The starting design was a 72-residue helical minibinder that sat against peroxynitrite isomerase THAP4 isoform X1, from Actinopteri, mainly through its first helix. All structures and outcomes here were computed, and none was confirmed by experiment.

Target sequence: MSCPFNYSADLNPAVLPLDWLLGTWQSDEPGEGSFPSIAPFRYTETLHFSHVGQPVVNFMFNAFHAESKKPLHRECGFIRLQPGTNRVAFIIAQNSGLVEIEEGELTGQQLTLQSTALARTSFAKQPHVQQISRHIQLRADGRLEQTVCMALEGQPLTQHLHITYRRTE

Starting sequence: VMTEEELQAFLDEFRWVMIDFIGYGMSRAELDELEQENVDYMEEMRANGEISDEQLARAFAHADDVFRELRQ

This is the structural model for those sequences.
């Protein structure tokens, strides 16, 4: 029997519309983070999407500082589809101590998501993230593209992260 | 130049990004470089008229506090 770490199964029909995500993606150029209050910064990122035959997709996003190569932001969780609809949900835990649910629509090979629930550890320092939105699409050239917008309490939702990836597995 | 509300939002964002996002886990040498990059960025904002001398002084003081916290 296969090891749980490398469990192999047919993709569940409920998540077939997400099959284009499966595998491993590596940033093809360092991404850029942009916030008005700080100097623009660069990062690299590896995305992993996998499954074990259940009606969910697993993901793990690992970012690194572009120059030092040390670990930076990390996210992991699950993706679900509401049966019979185009409604998608990401259940996400971040290494900062934030957990969130982002929901939205899957249209072809494009995901448009907004946070619908956010929670954080009781000792999280101010200010707190109040809203996150995310757009993920597979481009015609075969690259995956992700854009993330964020709002702190009392601030507008603004695009802060953008990066593209090539499939490596 | 910013309003007081815009400046407070600027300072809050700076702290969040540094503490929770990009400065996390950096060595002292990396923090020195990051700090210098952001000092230069703020000086450029002043030179471009985006912030006043008074606002720059407040941003520097805030940045000093943030980087002190990161170095703990």
């Amino acid at each position: 029997m296969s090891c749980p770490f490398n469990y192999s199964a047919d993709l569940n029909p409920a998540v077939l519309p997400l099959d284009w995500l499966l595998g491993t993606w590596q940033s093809d150029e360092p991404g850029e983070g942009s916030f008005p209050s700080i100097a623009p910064f660069r990062y690299t990122e590896t995305l992993h999407f996998s499954h074990v035959g259940q009606p969910v997709v697993n993901f793990m996003f690992n970012a690194f500082h572009a120059e030092s190569k040390k670990p930076l932001h990390r996210e992991c969780g699950f993706i679900r589809l509401q049966p019979g609809t185009n409604r998608v949900a990401f259940i996400i835990a971040q290494n900062s101590g934030l957990v969130e649910i982002e929901e939205g629509e899957l249209t072809g090979q494009q995901l448009t998501l907004q946070s619908t629930a956010l929670a954080r550890t009781s000792f999280a320092k101010q200010p707190h993230v109040q809203q996150i939105s995310r757009h993920i699409q597979l481009r015609a050239d075969g690259r995956l593209e992700q854009t993330v917008c964020m709002a702190l309490e009392g601030q507008p939702l603004t695009q802060h992260l953008h990066i593209t990836y090539r499939r490596t597995e | 130049v910013m309003t007081e509300e815009e400046l407070q939002a600027f300072l809050d964002e700076f702290r969040w990004v540094m503490i929770d996002f990009i400065g996390y886990g950096m060595s002292r040498a990396e923090l020195d470089e990051l700090e210098q990059e952001n000092v230069d960025y703020m000086e450029e904002m002043r030179a471009n008229g985006e912030i006043s001398d008074e606002q720059l002084a407040r941003a520097f003081a805030h940045a000093d506090d943030v980087f002190r916290e990161l170095r703990q």

On the binder's first helix, Glu13 hydrogen-bonded to target Ser37, while Trp16 lay against target Phe35, Pro127, Val129, Met150 and Leu152. From the second helix, binder Tyr41 reached the target loop spanning Pro36 to Pro40. Below, residues belong to the binder unless assigned to the target. Each candidate was made from and compared with the parent, the best design so far, and only those that ranked better were carried forward.

The loop replacement p.Tyr24Ser was predicted to be harmless. Tyr24 had only grazed target His65 and Asn95, and serine made no lasting contact, suggesting that the ring contributed little.

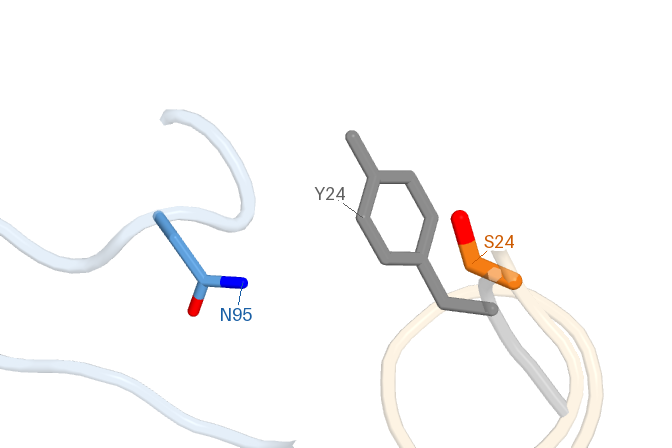
The p.Tyr24Ser replacement near target Asn95, with the old side chain gray, the new one orange and the target residue blue. Only one of the repeated predictions is pictured each time, with dashes for its possible hydrogen bonds; the text follows the consensus of the predictions, so the two can differ.

A candidate combining p.Trp16Phe and p.Val17Ile in the first helix ranked worse. Phe16 kept target Val129 and Leu152 but lost target Phe35, Pro127 and Met150, whereas Ile17 preserved valine's contacts with target Phe35 and Ile38. The smaller ring probably could not span this nonpolar patch.

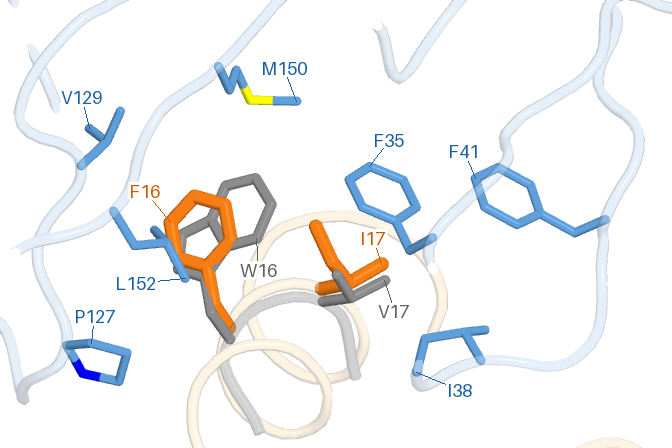
p.Trp16Phe and p.Val17Ile among target Phe35, Ile38, Pro127, Val129, Met150 and Leu152.

Pairing p.Val17Ile with p.Ile22Leu left the ranking about the same. Leu22, late in the first helix, still met target Phe41 and traded a backbone hydrogen bond to target His65 for contact with target Leu72. The tolerance of Ile17 here pointed to Phe16 as the earlier liability.

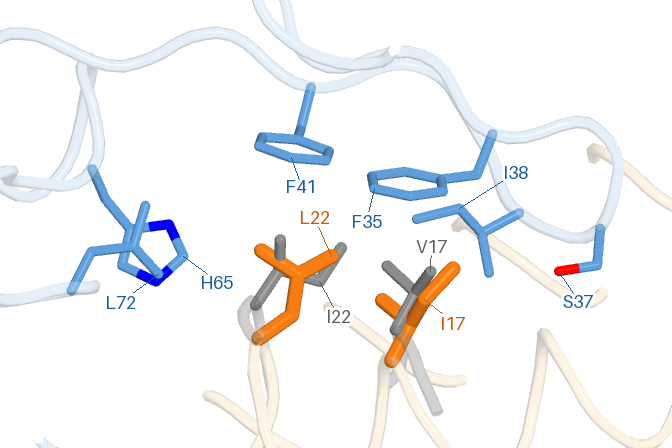
p.Val17Ile and p.Ile22Leu with target Phe35, Ile38, Phe41, His65 and Leu72.

Together, p.Ala9Arg and p.Phe10Glu in the first helix were predicted to weaken binding greatly. Arg9 stayed against target Gln155 but lost the backbone hydrogen bond to it. Phe10 had simply rested on target Ser37; Glu10 hydrogen-bonded to that serine, and Glu13 lost its hold there. The glutamates may have competed, although neither replacement was tested alone.

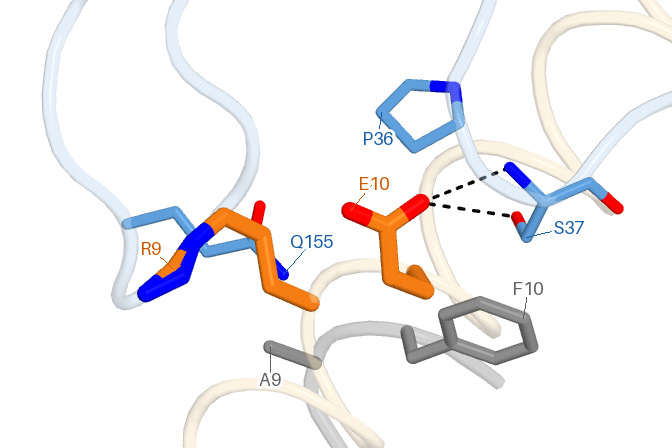
p.Ala9Arg and p.Phe10Glu beside target Pro36, Ser37 and Gln155.

The candidate carrying p.Ile22Leu and p.Tyr24Met ranked better and became the parent. Leu22 retained the contact with target Phe41, and Met24, as peripheral as the tyrosine had been, brushed target Asn95 and Ser96. These contacts did not explain the gain.

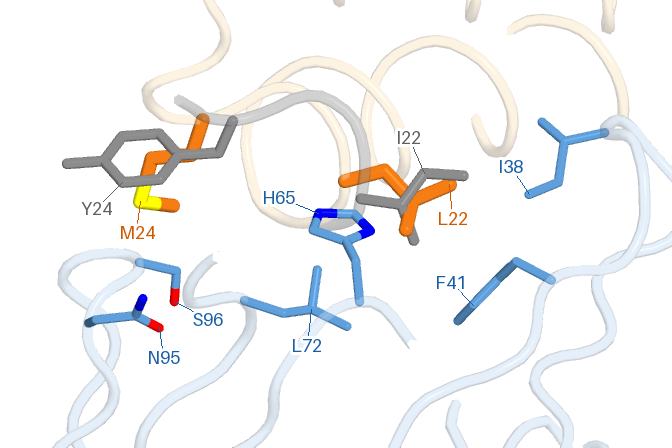
p.Ile22Leu and p.Tyr24Met with target Phe41, His65, Asn95 and Ser96.

In the first helix, p.Asp20Asn was predicted to be helpful and was kept. Both side chains only skimmed target Ser96; nearby, Phe21 gained target Leu72 and Trp16 lost target Phe35. A neutral amide may have been easier than a charge to shield partly from water.

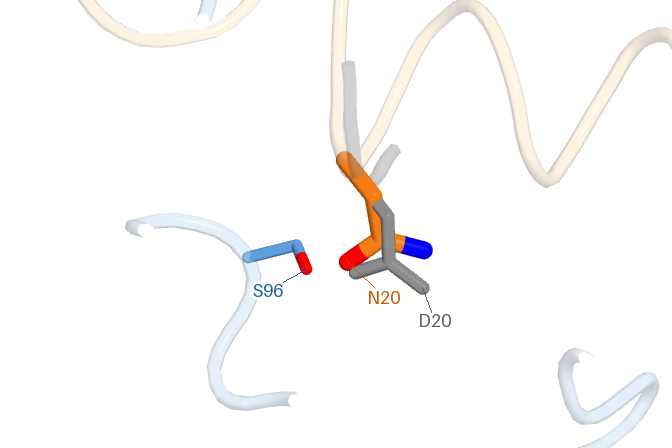
p.Asp20Asn next to target Ser96.

The reversion p.Leu22Ile made little difference to the ranking, so Leu22 stayed. Both isomers touched target Phe41 and formed a backbone hydrogen bond to target His65, against which isoleucine also leaned. Their equivalence suggested that the earlier paired gain owed more to Met24.

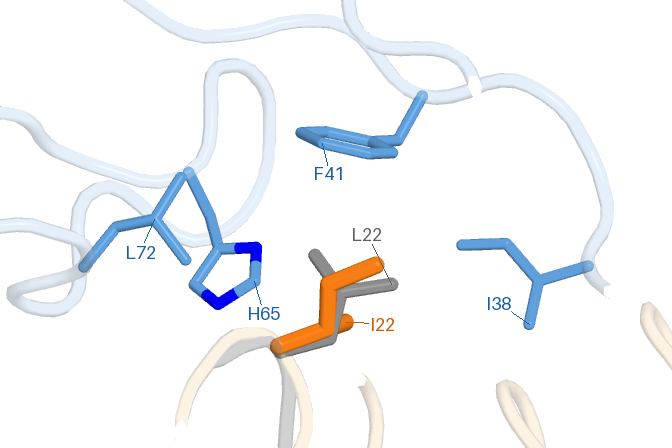
p.Leu22Ile among target Ile38, Phe41, His65 and Leu72.

With p.Phe10Ser alone, the candidate was expected to be a much weaker binder. Serine replaced the ring's contact with target Ser37 by a hydrogen bond, and Glu13 again lost its bonds to that residue. As with Glu10, a new polar contact apparently came at the cost of a more valuable arrangement.

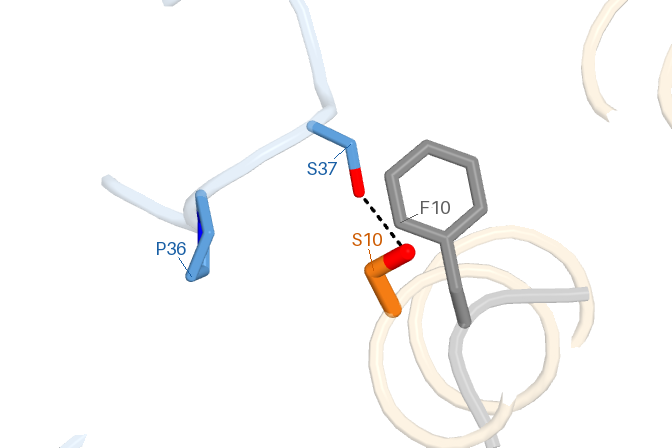
p.Phe10Ser beside target Pro36 and Ser37.

The second-helix replacement p.Tyr41Val ranked far worse. Tyrosine had hydrogen-bonded to the backbone of target Pro36 and covered target Ser37 through Pro40, whereas valine reached only target Ala39. A short side chain with no hydroxyl seemed unable to hold this loop.

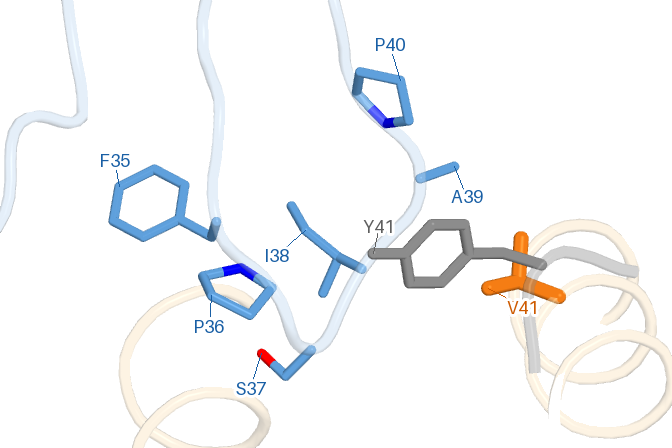
p.Tyr41Val along the target loop from Phe35 to Pro40.

Three replacements, p.Phe21Met, p.Met26Gln and p.Met42Tyr, were jointly predicted to strengthen binding, and all entered the parent. In the first helix, Met21 kept target Phe41 and His73, gave up target Leu72 and Leu161, and gained target Phe35. Loop residue 26 remained marginal, shifting from target His65 to target Lys70. In the second helix, Tyr42 hydrogen-bonded to the backbone of target Ser37, a residue methionine had scarcely reached. Either that bond or the flexible fit of Met21 could have helped, but the effects were not separated.

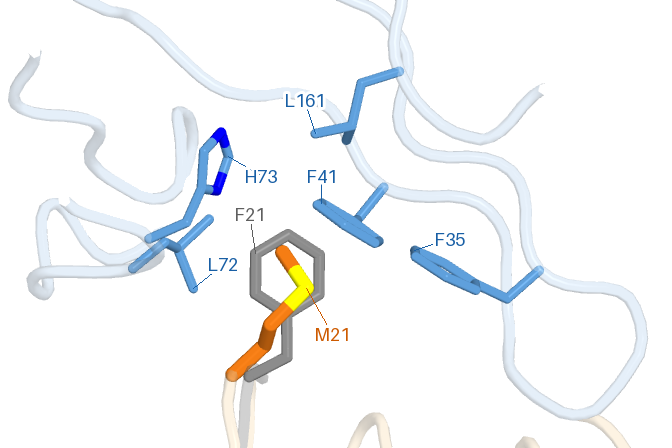
p.Phe21Met among target Phe35, Phe41, Leu72, His73 and Leu161.

The combination of p.Trp16Tyr, p.Asn20Leu and p.Glu69Ala was predicted to be very harmful. Tyr16 lost target Phe35 and Met150, much as Phe16 had, while Leu20 touched target Ser96 like the asparagine before it. In the third helix, Ala69 removed a salt bridge to target Lys125. Reduced nonpolar coverage and lost charge pairing may both have contributed.

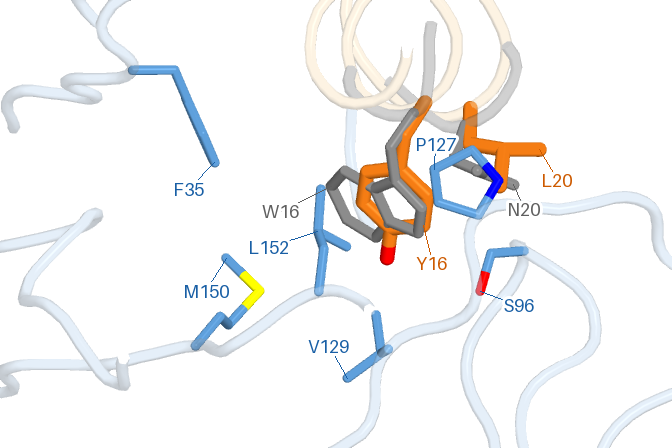
p.Trp16Tyr and p.Asn20Leu with target Phe35, Ser96, Pro127, Val129, Met150 and Leu152.

A candidate bearing p.Phe10Tyr, p.Glu30Tyr and p.Tyr41Lys ranked much worse. Tyr10 kept its neighbours and added a hydrogen bond to the backbone of target Ser37, while Tyr42 lost its own. Tyr30, in the second helix, exchanged a salt bridge with target Lys70 for contact with target Ser68. Lys41 still bonded to target Pro36 but no longer covered target Ala39. No single replacement could be blamed.

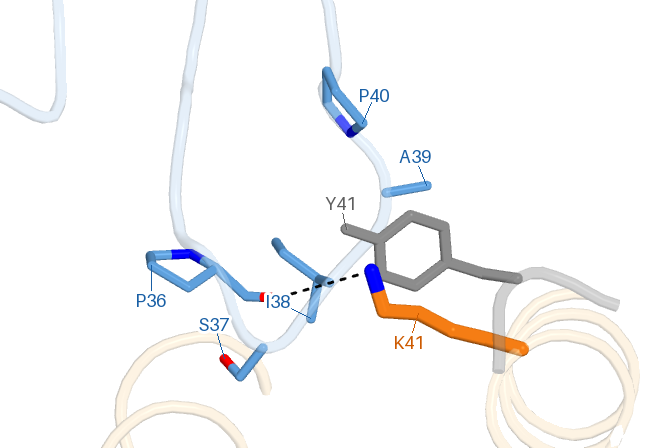
p.Tyr41Lys beside the target loop from Pro36 to Pro40.

The prediction for p.Tyr42His was essentially neutral, and the parent retained tyrosine. Histidine also bonded to the backbone of target Ser37, consistent with either polar ring serving this role.

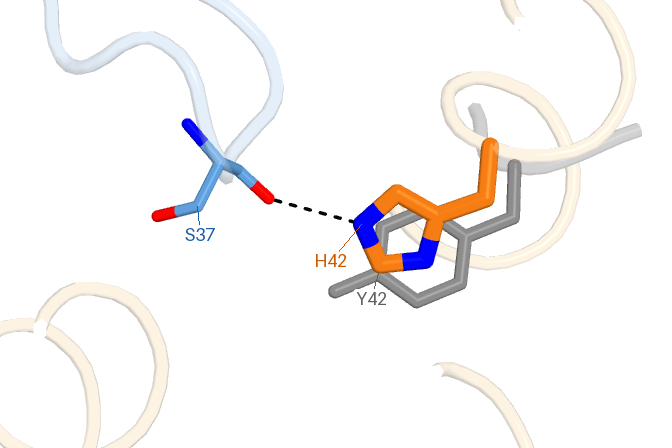
p.Tyr42His next to target Ser37.

One position earlier, p.Tyr41His was predicted to weaken binding. Histidine preserved contact with target Ile38 and Ala39 but lacked the bond to the backbone of target Pro36. The penalty was milder than for valine, plausibly because a ring still covered part of the loop.

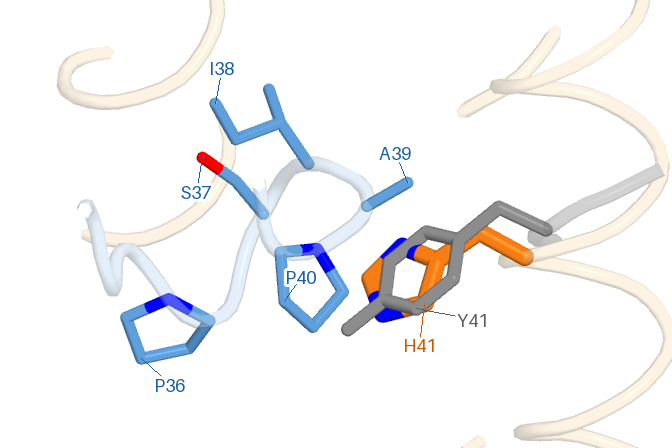
p.Tyr41His with target Pro36, Ile38 and Ala39.

Introducing p.Arg15Pro with p.Met24Asp gave a candidate expected to be a far weaker binder. Arg15 had bonded to the backbone of target Gln126 and lain against target Pro127, and Met24 had brushed target Asn95 and Ser96. Neither new residue held a stable contact. Proline, which lacks a backbone amide hydrogen, may also have disturbed the first helix, though a cost from Asp24 could not be excluded.

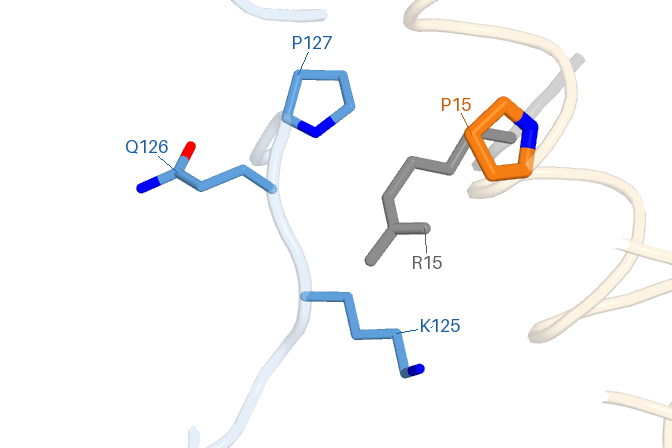
p.Arg15Pro near target Lys125, Gln126 and Pro127.

The pair p.Phe10Leu and p.Glu37Asp was predicted to be harmless but was not adopted. Leucine rested on target Pro36 and Ser37 as phenylalanine had, suggesting that nonpolar bulk sufficed without a ring. In the second helix, Asp37 gave up only a glancing contact with target Ala39.

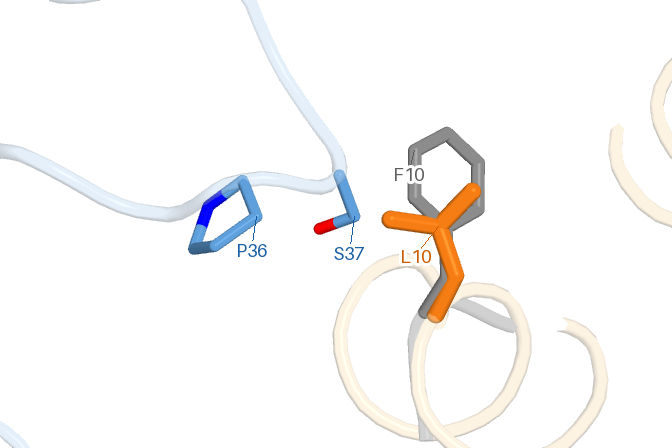
p.Phe10Leu beside target Pro36 and Ser37.

With p.Glu13Trp and p.Glu69Tyr, the candidate ranked worse. Trp13 spread over a wider surface, including target Met150, Leu152 and His160, and bonded to target Gln155, but forfeited the hydrogen bonds to target Ser37. Tyr69 stayed against target Lys125 without the salt bridge, and Tyr41 lost its bond to target Pro36. The added surface apparently did not repay these polar losses.

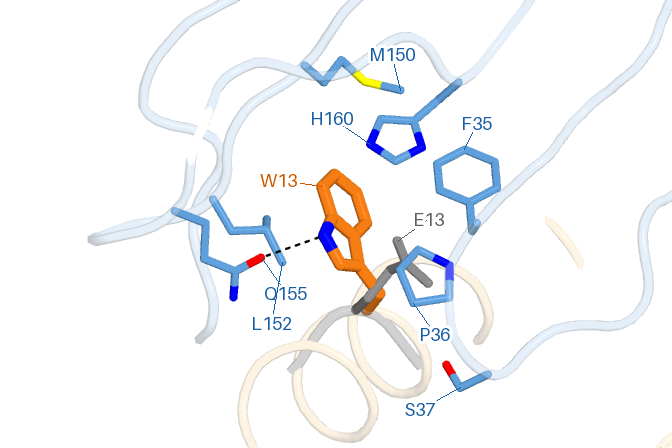
p.Glu13Trp among target Phe35, Pro36, Ser37, Met150, Leu152, Gln155 and His160.

The best design overall carried p.Asp20Asn, p.Phe21Met, p.Ile22Leu, p.Tyr24Met, p.Met26Gln and p.Met42Tyr. It ranked far better than the starting design, and its interface was predicted with confidence.

Final sequence: VMTEEELQAFLDEFRWVMINMLGMGQSRAELDELEQENVDYYEEMRANGEISDEQLARAFAHADDVFRELRQ

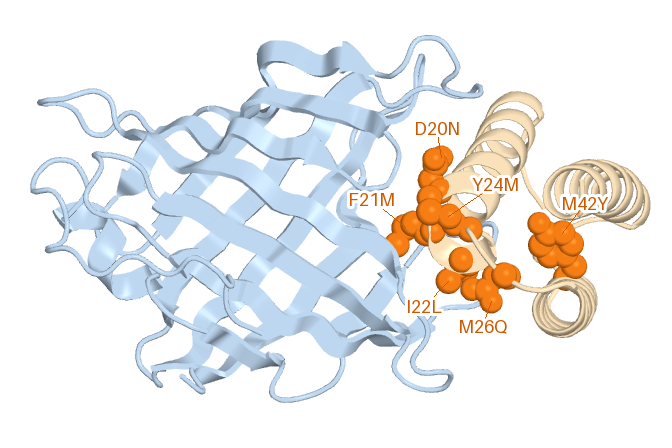
The final complex, with the target pale blue, the binder pale orange and side chains that differ from the start as orange spheres.

Overall, the predictions favored a binder that held the target's Phe35 to Pro40 loop with a bulky nonpolar residue at position 10 (phenylalanine or leucine) and with hydrogen bonds from Glu13, Tyr41 and tyrosine or histidine at 42. They also favored tryptophan at 16 across the neighbouring nonpolar patch, and asparagine over aspartate at 20. Positions 17 and 22 accepted similar branched nonpolar residues. Support for Met21 and Met24, and for keeping Arg15 and the salt bridges from Glu30 and Glu69 to target Lys70 and Lys125, came only from combined replacements. The predictions disfavored serine at 10 and shorter side chains at 41 and, less certainly, glutamate at 10, tryptophan at 13, proline at 15 and smaller rings at 16.